How does a small protein hold a surface that is part greasy and part polar? The site on UPF0102 protein Ethha_0436, from Oscillospiraceae, combines a leucine-bearing helix, a short strand and a C-terminal loop, and any polar group covered there gives up its water. The structures and binding changes described here are all computed, and none is measured.

Target: MQARDIGALGERAAAVWLREHGYTIVGANVRTRFGEIDLIAEDGTCLAFVEVKTRAPNARFLPREAVDARKQARIVRTALLYLSTHTTPLQPRFDVMEILPGAGGDFARCTIRHIPNAFTAQSPF

Starting binder, 67 residues: MKKTYKEAYEEMKEKMLEKYPDVKFKSQALLKAKDKDGKEVYAIYGLLPDGNFLAAASMPADEVEIQ

Predicted structure:
């Protein structure tokens, strides 16, 4: 398989990691008029809407970066639209996963940081 | 005594209906958010047909447990 899209490789690595850590993937690359969610995963208690951040090859992990407010709003809106057609008793959660490829862009040896509850919905008040 | 997520969600949906009795939401969800002082709350959000959303009520996050 040839992959030239670093983002797609990072998302696949994230999905594998989630499955290995007790999650079931219930959505991938969910696109709406309002935005896109990279992965949707559940662990029996929470429904996680996951933003996958893939670092450039040979990059280092930096201090944790927040998803900017505009992107957060798009993710929340997209999640609400997803929930309009996918009823669930699970608690929604917004996560970030950072994917650092191994030397030379080796995704077989990537390092993964999973940040549960990385951001909340925009304040309503 | 803490509420389950489901109990909190159902309670907050009732409050949203009381505040917006004539609005047809595409979906509603109880989402974690922060209040004006930066404290974590759960707030009920409703998606409107045009893609905007409203929020109606909140409760402290420490009153809700994960099921």
């Amino acid at each position: 398989m040839q992959a030239r899209d670093i983002g797609a490789l990072g998302e696949r690595a994230a999905a594998v990691w989630l499955r290995e850590h007790g999650y079931t993937i219930v959505g991938a690359n969910v696109r709406t008029r309002f935005g896109e969610i990279d992965l949707i995963a559940e662990d029996g208690t929470c429904l996680a809407f996951v933003e996958v951040k893939t670092r450039a090859p040979n990059a280092r992990f930096l201090p944790r970066e927040a998803v900017d407010a505009r992107k957060q709003a798009r993710i929340v809106r997209t999640a609400l639209l997803y929930l309009s057609t996918h009823t669930t008793p699970l608690q929604p959660r917004f996560d970030v996963m950072e994917i650092l490829p191994g030397a030379g862009g080796d995704f077989a040896r990537c390092t993964i940081r999973h940040i549960p509850n990385a951001f909340t919905a925009q304040s309503p008040f | 005594m803490k509420k389950t997520y489901k109990e909190a969600y159902e309670e907050m949906k009732e409050k949203m209906l009381e505040k917006y009795p004539d609005v047809k939401f595409k979906s509603q969800a109880l989402l974690k958010a922060k209040d004006k002082d930066g404290k974590e709350v759960y707030a009920i959000y409703g998606l409107l047909p045009d893609g905007n959303f409203l929020a109606a009520a909140s409760m402290p996050a420490d009153e809700v447990e994960i099921q």

Each round makes replacements in the binder and compares the variant with the incumbent, the best design so far.

How would you describe the binding consequence of isoleucine in place of Gln67?

Result: A predicted decline. The backbone of this terminal residue hydrogen-bonds to target Thr45, whereas isoleucine only grazes it. A branched, greasy side chain perhaps holds the chain end less suitably. Gln67 stays.

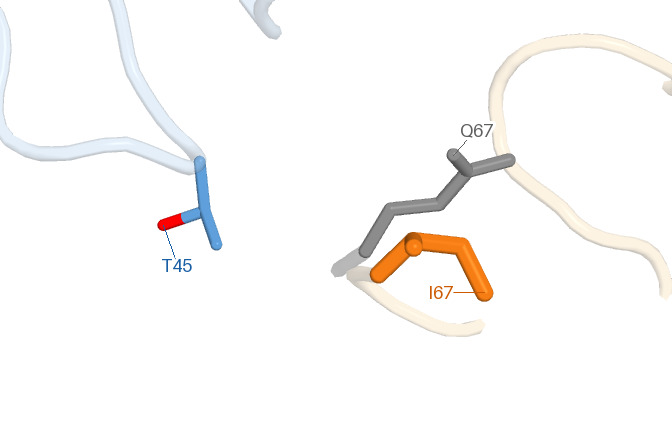
Isoleucine in place of Gln67 near target Thr45, with the old side chain gray, the new one orange and target residues blue. In every panel, a dashed line is a polar contact in that particular model; some don't hold up in repeat predictions, and the text doesn't count them.

Is the combination of glutamate in place of Lys26, isoleucine in place of Leu31 and valine in place of Ala57 favourable or unfavourable for binding?

Result: Unfavourable, by prediction. Glu26 gains a salt bridge to target Arg33, but strand position 31 trades packing on target Pro92 and Ala121 for Leu80, and Val57 hardly reaches target Phe125. Binder Lys36 engages Phe125, while binder Lys34 loses its bond to target Ser123. No single replacement can be blamed, and none is kept.

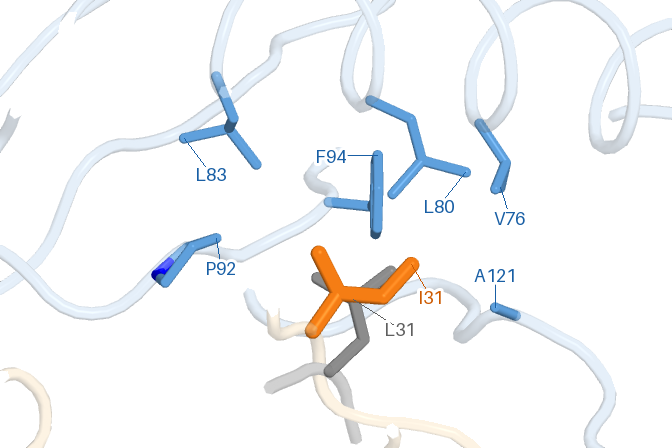
Isoleucine in place of Leu31, with target Leu80, Pro92 and Ala121.

Would phenylalanine in place of Tyr45 make a stronger or a weaker candidate?

Result: Stronger, the prediction suggests. On the binder's second strand, the ring still packs on target Leu80 and Ala121, though it gives up Pro124 and the hydrogen bond to the Gln122 backbone. Meanwhile binder Lys34 pairs backbone to backbone with target Ala121 and Ser123, and binder Lys36 with Phe125. Removing the hydroxyl may let the target's tail settle along the binder's first strand. This variant becomes the incumbent.

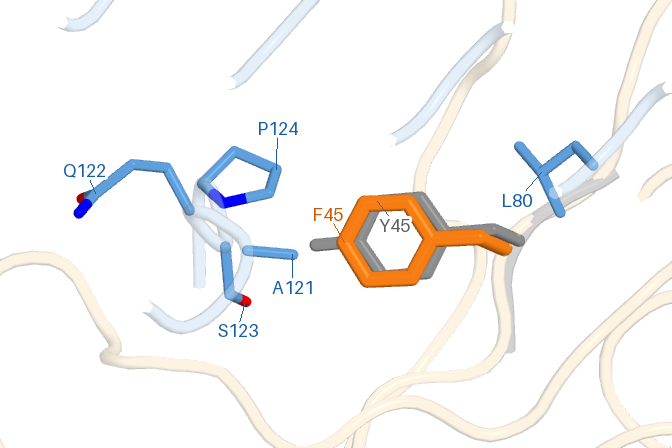
Phenylalanine in place of Tyr45, with target Leu80 and Ala121 through Pro124.

Is complex formation favoured or disfavoured by glutamate in place of Phe45?

Result: Strongly disfavoured in the model. The variant has no reliable bound arrangement, so its contacts cannot be read. Presumably a charged carboxylate is costly to bury where the ring meets target Leu80 and Ala121. Phe45 stays.

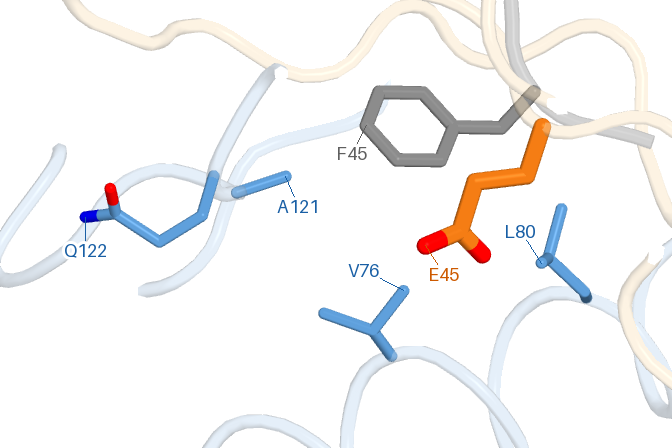
Glutamate in place of Phe45, overlaid on the incumbent's pose near target Leu80 and Ala121.

What is the effect on binding of tyrosine in place of Ala56?

Result: Predicted to be negative. Either residue on this third strand only brushes target Phe125, but binder Ala33 loses its packing on target Ala121, and binder Lys34 its backbone pairing. The large ring may disturb the tail indirectly, and it is dropped.

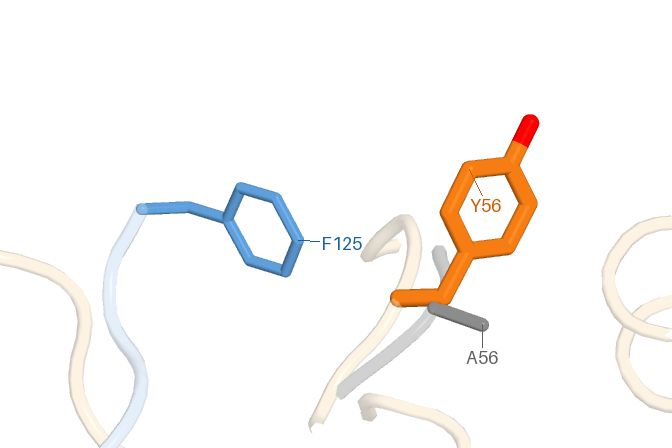
Tyrosine in place of Ala56, beside target Phe125.

What binding consequence follows from threonine in place of Asn52?

Result: Essentially none is predicted. Both small polar residues sit on the third strand, scarcely touching target Arg77, so there seems little to gain or lose. The incumbent keeps Asn52.

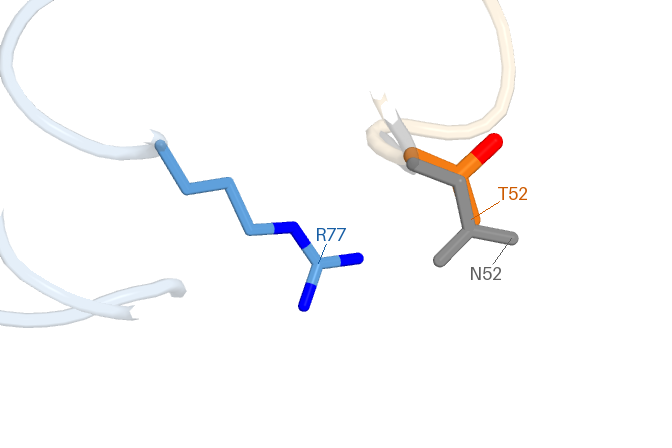
Threonine in place of Asn52, beside target Arg77.

Is histidine in place of Lys26 favourable or unfavourable?

Result: Unfavourable for predicted binding. From the first strand, lysine lightly touches target Leu81 and Ser84, and histidine only Ser84. Such faint contacts do not explain the decline. Lys26 remains.

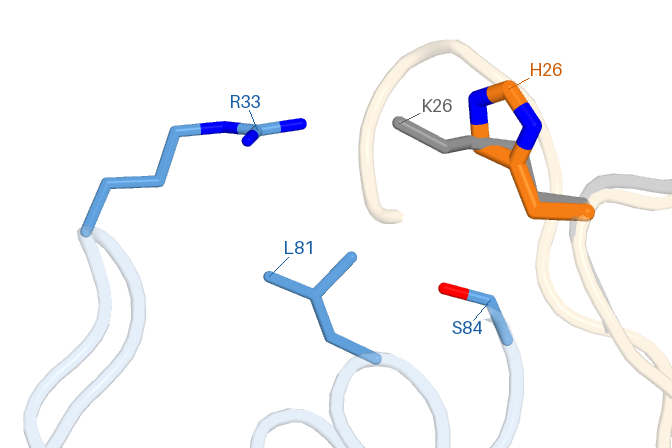
Histidine in place of Lys26, with target Arg33, Leu81 and Ser84.

Would alanine in place of Ser27 give a stronger or a weaker candidate?

Result: Much weaker, as modelled. Alanine still packs on target Ser84 but cannot make serine's hydrogen bond to the Leu80 backbone, and binder Phe45 gains only a contact with target Gln122. A small hydroxyl appears to suit this spot against the helix, though that bond may not be the whole reason. Ser27 is retained.

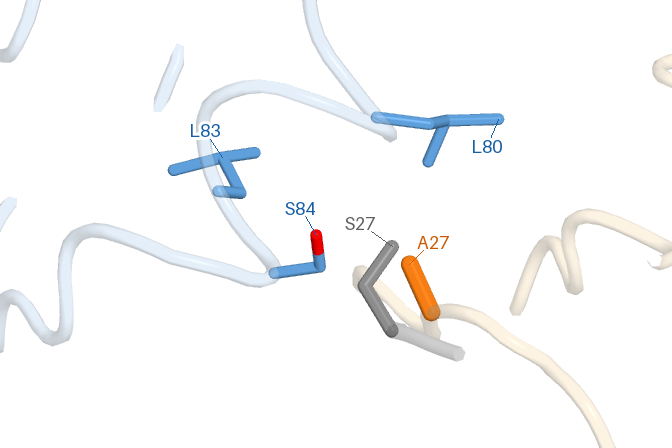
Alanine in place of Ser27, with target Leu80, Leu83 and Ser84.

Is the complex favoured or disfavoured by valine in place of Ala29, phenylalanine in place of Leu31 and lysine in place of Gln67?

Result: Disfavoured, according to the prediction. Val29 packs on target Leu80 and Leu83, Phe31 adds Val76, Leu80 and Leu83 to its partners, and Lys67 remains marginal. Yet binder Ser27 loses its hydrogen bond, and binder Lys32 loses target Thr120 and Ala121. The added bulk may push the first strand out of position, although the replacements cannot be separated. The incumbent stands.

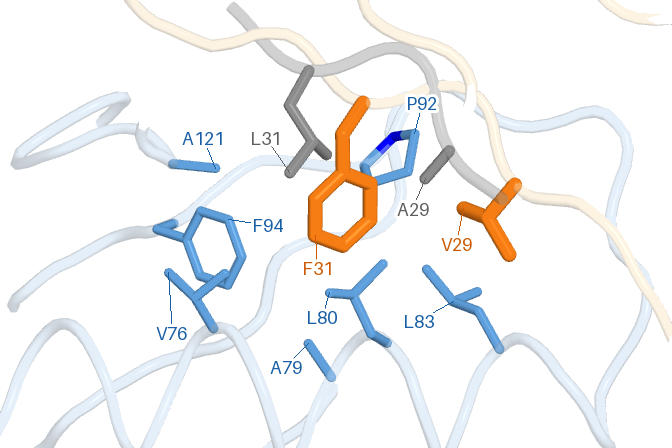
Phenylalanine in place of Leu31 and valine in place of Ala29, with target Val76, Leu80, Leu83 and Pro92.

What does leucine in place of Tyr5 do to binding?

Result: The predicted effect is strongly negative. From the binder's helix, leucine packs on target Gln91 as tyrosine does. However, binder Tyr42 loses its hydrogen bond to Gln91, and binder Lys32 its hold on target Thr120 and Ala121. Tyrosine probably braces the neighbouring contacts, and it stays.

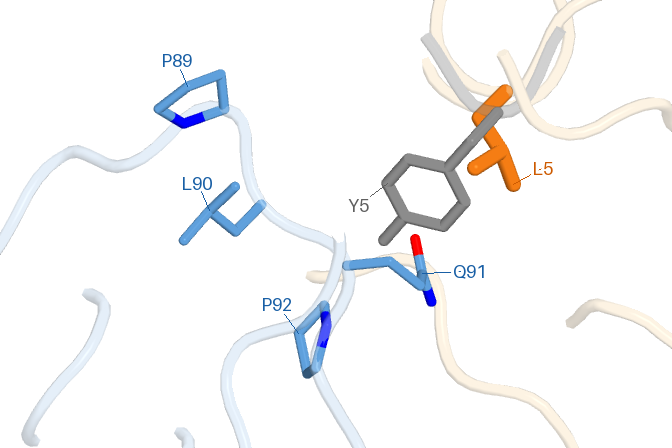
Leucine in place of Tyr5, with target Pro89 through Pro92.

How would you describe the consequence of serine in place of Ala33, arginine in place of Lys34 and glutamate in place of Ala43?

Result: A decline in computed binding. Ser33 exchanges packing on target Ala121 for a hydrogen bond to its backbone, and Glu43, like alanine, just grazes target Ser123. Arg34 lacks lysine's backbone pairing with Ala121 and Ser123, and binder Lys36 releases target Phe125. The loosened tail is a plausible cause, whichever replacement is responsible. All are discarded.

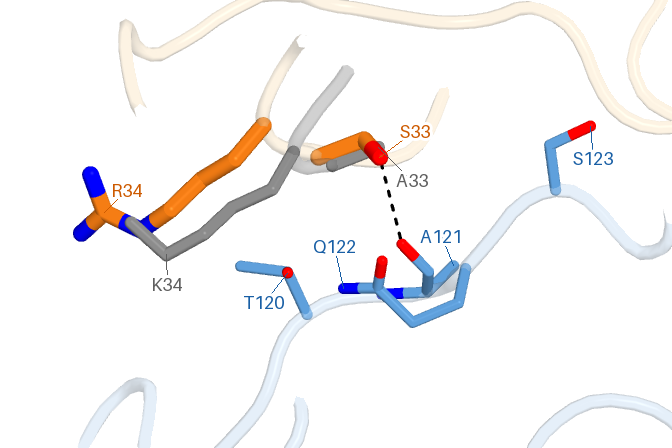
Serine in place of Ala33 and arginine in place of Lys34, with target Thr120 through Ser123.

Taken together, are arginine in place of Lys19, asparagine in place of Asp35 and histidine in place of Phe45 favourable or unfavourable?

Result: Favourable, the model indicates. Arg19 on the helix stays peripheral. Asn35 packs on target Phe125 and bonds to its backbone, taking over from binder Lys36; a neutral amide may suit the target's chain end better than a carboxylate. His45 keeps a ring on target Leu80 but leaves Ala121, while binder Ala29 and Leu31 gain packing on target Leu83 and Leu80. Binder Ser27 loses its hydrogen bond, which is evidently dispensable here. The credit belongs to the set, which gives the new incumbent.

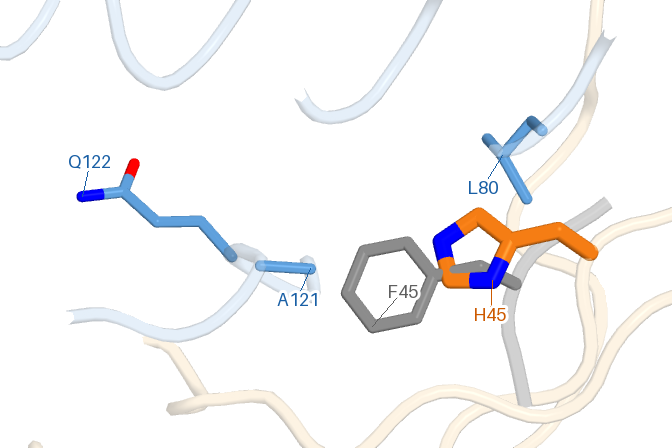
Histidine in place of Phe45, with target Leu80, Ala121 and Gln122.

Would isoleucine in place of Ala56 yield a stronger or a weaker candidate?

Result: Neither; predicted binding seems equivalent. Isoleucine, like alanine, only skims target Phe125. The position appears to tolerate moderate bulk, though not the earlier tyrosine, without rewarding it. Ala56 stays.

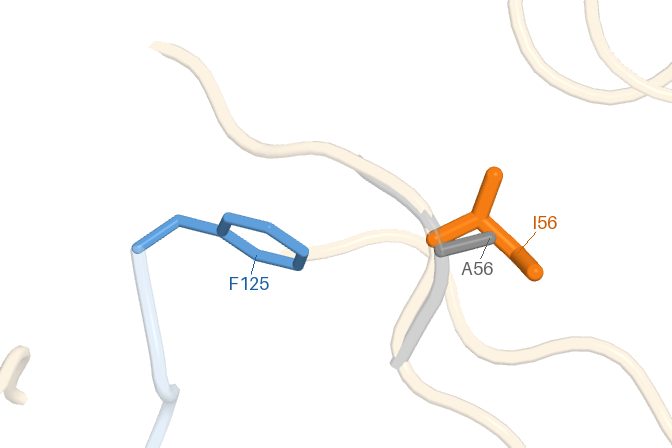
Isoleucine in place of Ala56, beside target Phe125.

Is complex formation favoured or disfavoured by glutamine in place of Leu47?

Result: Favoured, in the prediction. By now this second-strand leucine only brushes target Ser84, and glutamine lightly touches Leu81 and Ser84. Elsewhere, binder Lys34, Asn52 and Ser58 gain hydrogen bonds to target Thr120, Arg77 and the Phe125 backbone respectively, while binder Asn35 loses its own. A polar residue may suit this rim and let the binder reseat. Gln47 joins the incumbent.

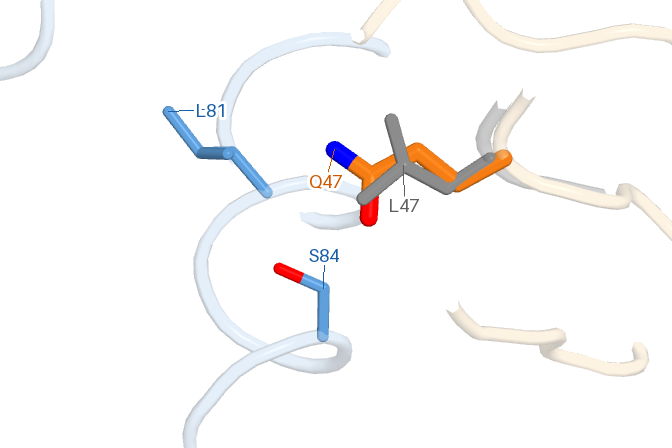
Glutamine in place of Leu47, with target Leu81 and Ser84.

What is the effect of tyrosine in place of Phe53?

Result: Negative for predicted binding. The third-strand phenylalanine packs on target Leu80 and Leu81. Tyrosine hydrogen-bonds to both backbones but packs only on Leu80. Those bonds perhaps fail to repay the lost packing and the cost of stripping water from the hydroxyl. Phe53 stays.

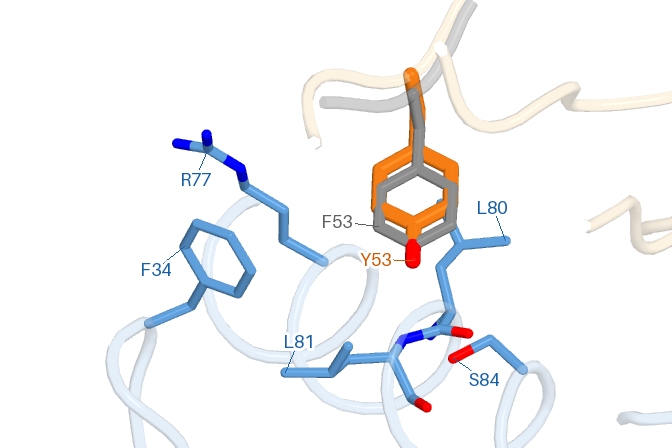
Tyrosine in place of Phe53, with target Arg77, Leu80 and Leu81.

What binding consequence follows from threonine in place of Ser27, glycine in place of Ala29 and arginine in place of Asn52?

Result: A steep predicted decline. The original residues pack on target Ser84 and Leu83 and hydrogen-bond to Arg77, respectively, whereas the variant finds no dependable placement. Threonine could crowd the helix, glycine could loosen the strand, and arginine could repel Arg77, but these possibilities cannot be separated. None is adopted.

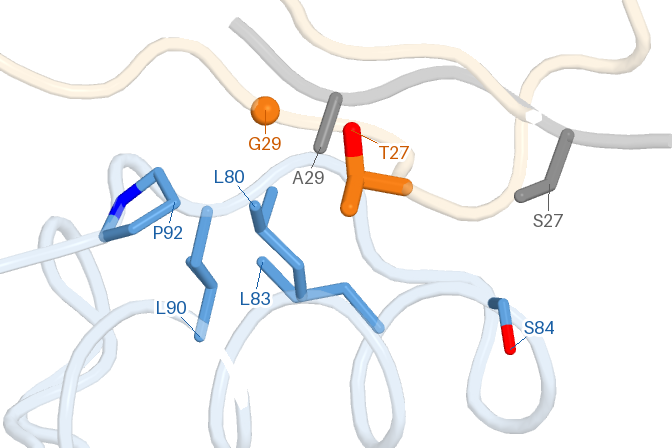
Threonine in place of Ser27 and glycine in place of Ala29, overlaid on the incumbent's pose near target Leu80, Leu83 and Ser84.

The best design overall carries Arg19, Asn35, His45 and Gln47. Its interface is confidently modelled, and it is predicted to bind far better than the starting design.

Final binder: MKKTYKEAYEEMKEKMLERYPDVKFKSQALLKAKNKDGKEVYAIHGQLPDGNFLAAASMPADEVEIQ

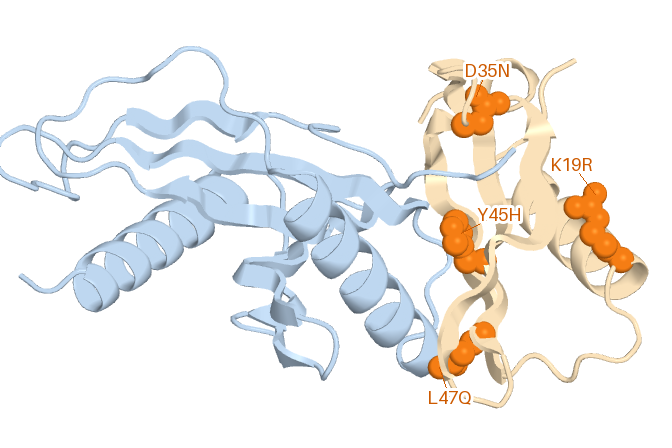
The whole final complex, with the target pale blue, the binder pale orange and side chains that differ from the start as orange spheres.

So what does this target want? Along its helix, the predictions favour serine at binder position 27, modest nonpolar residues at 29 and 31, an uncharged ring such as phenylalanine or histidine at 45, and phenylalanine at 53, together covering target Leu80, Leu81, Leu83 and Ser84. At the rim they favour polar Gln47, with Asn52 reaching target Arg77. Binder Tyr5 and Tyr42 hold target Gln91, while binder residues 32 to 36 and Ser58 secure the target's tail, with backbone pairing from Lys32 and Lys34.

The predictions argue against a carboxylate at binder position 45, alanine at 27, leucine at 5, tyrosine at 53 or 56, histidine at 26 and isoleucine at 67. They also discourage extra packing or hydrogen bonds that come at the expense of the backbone pairing with the target's tail.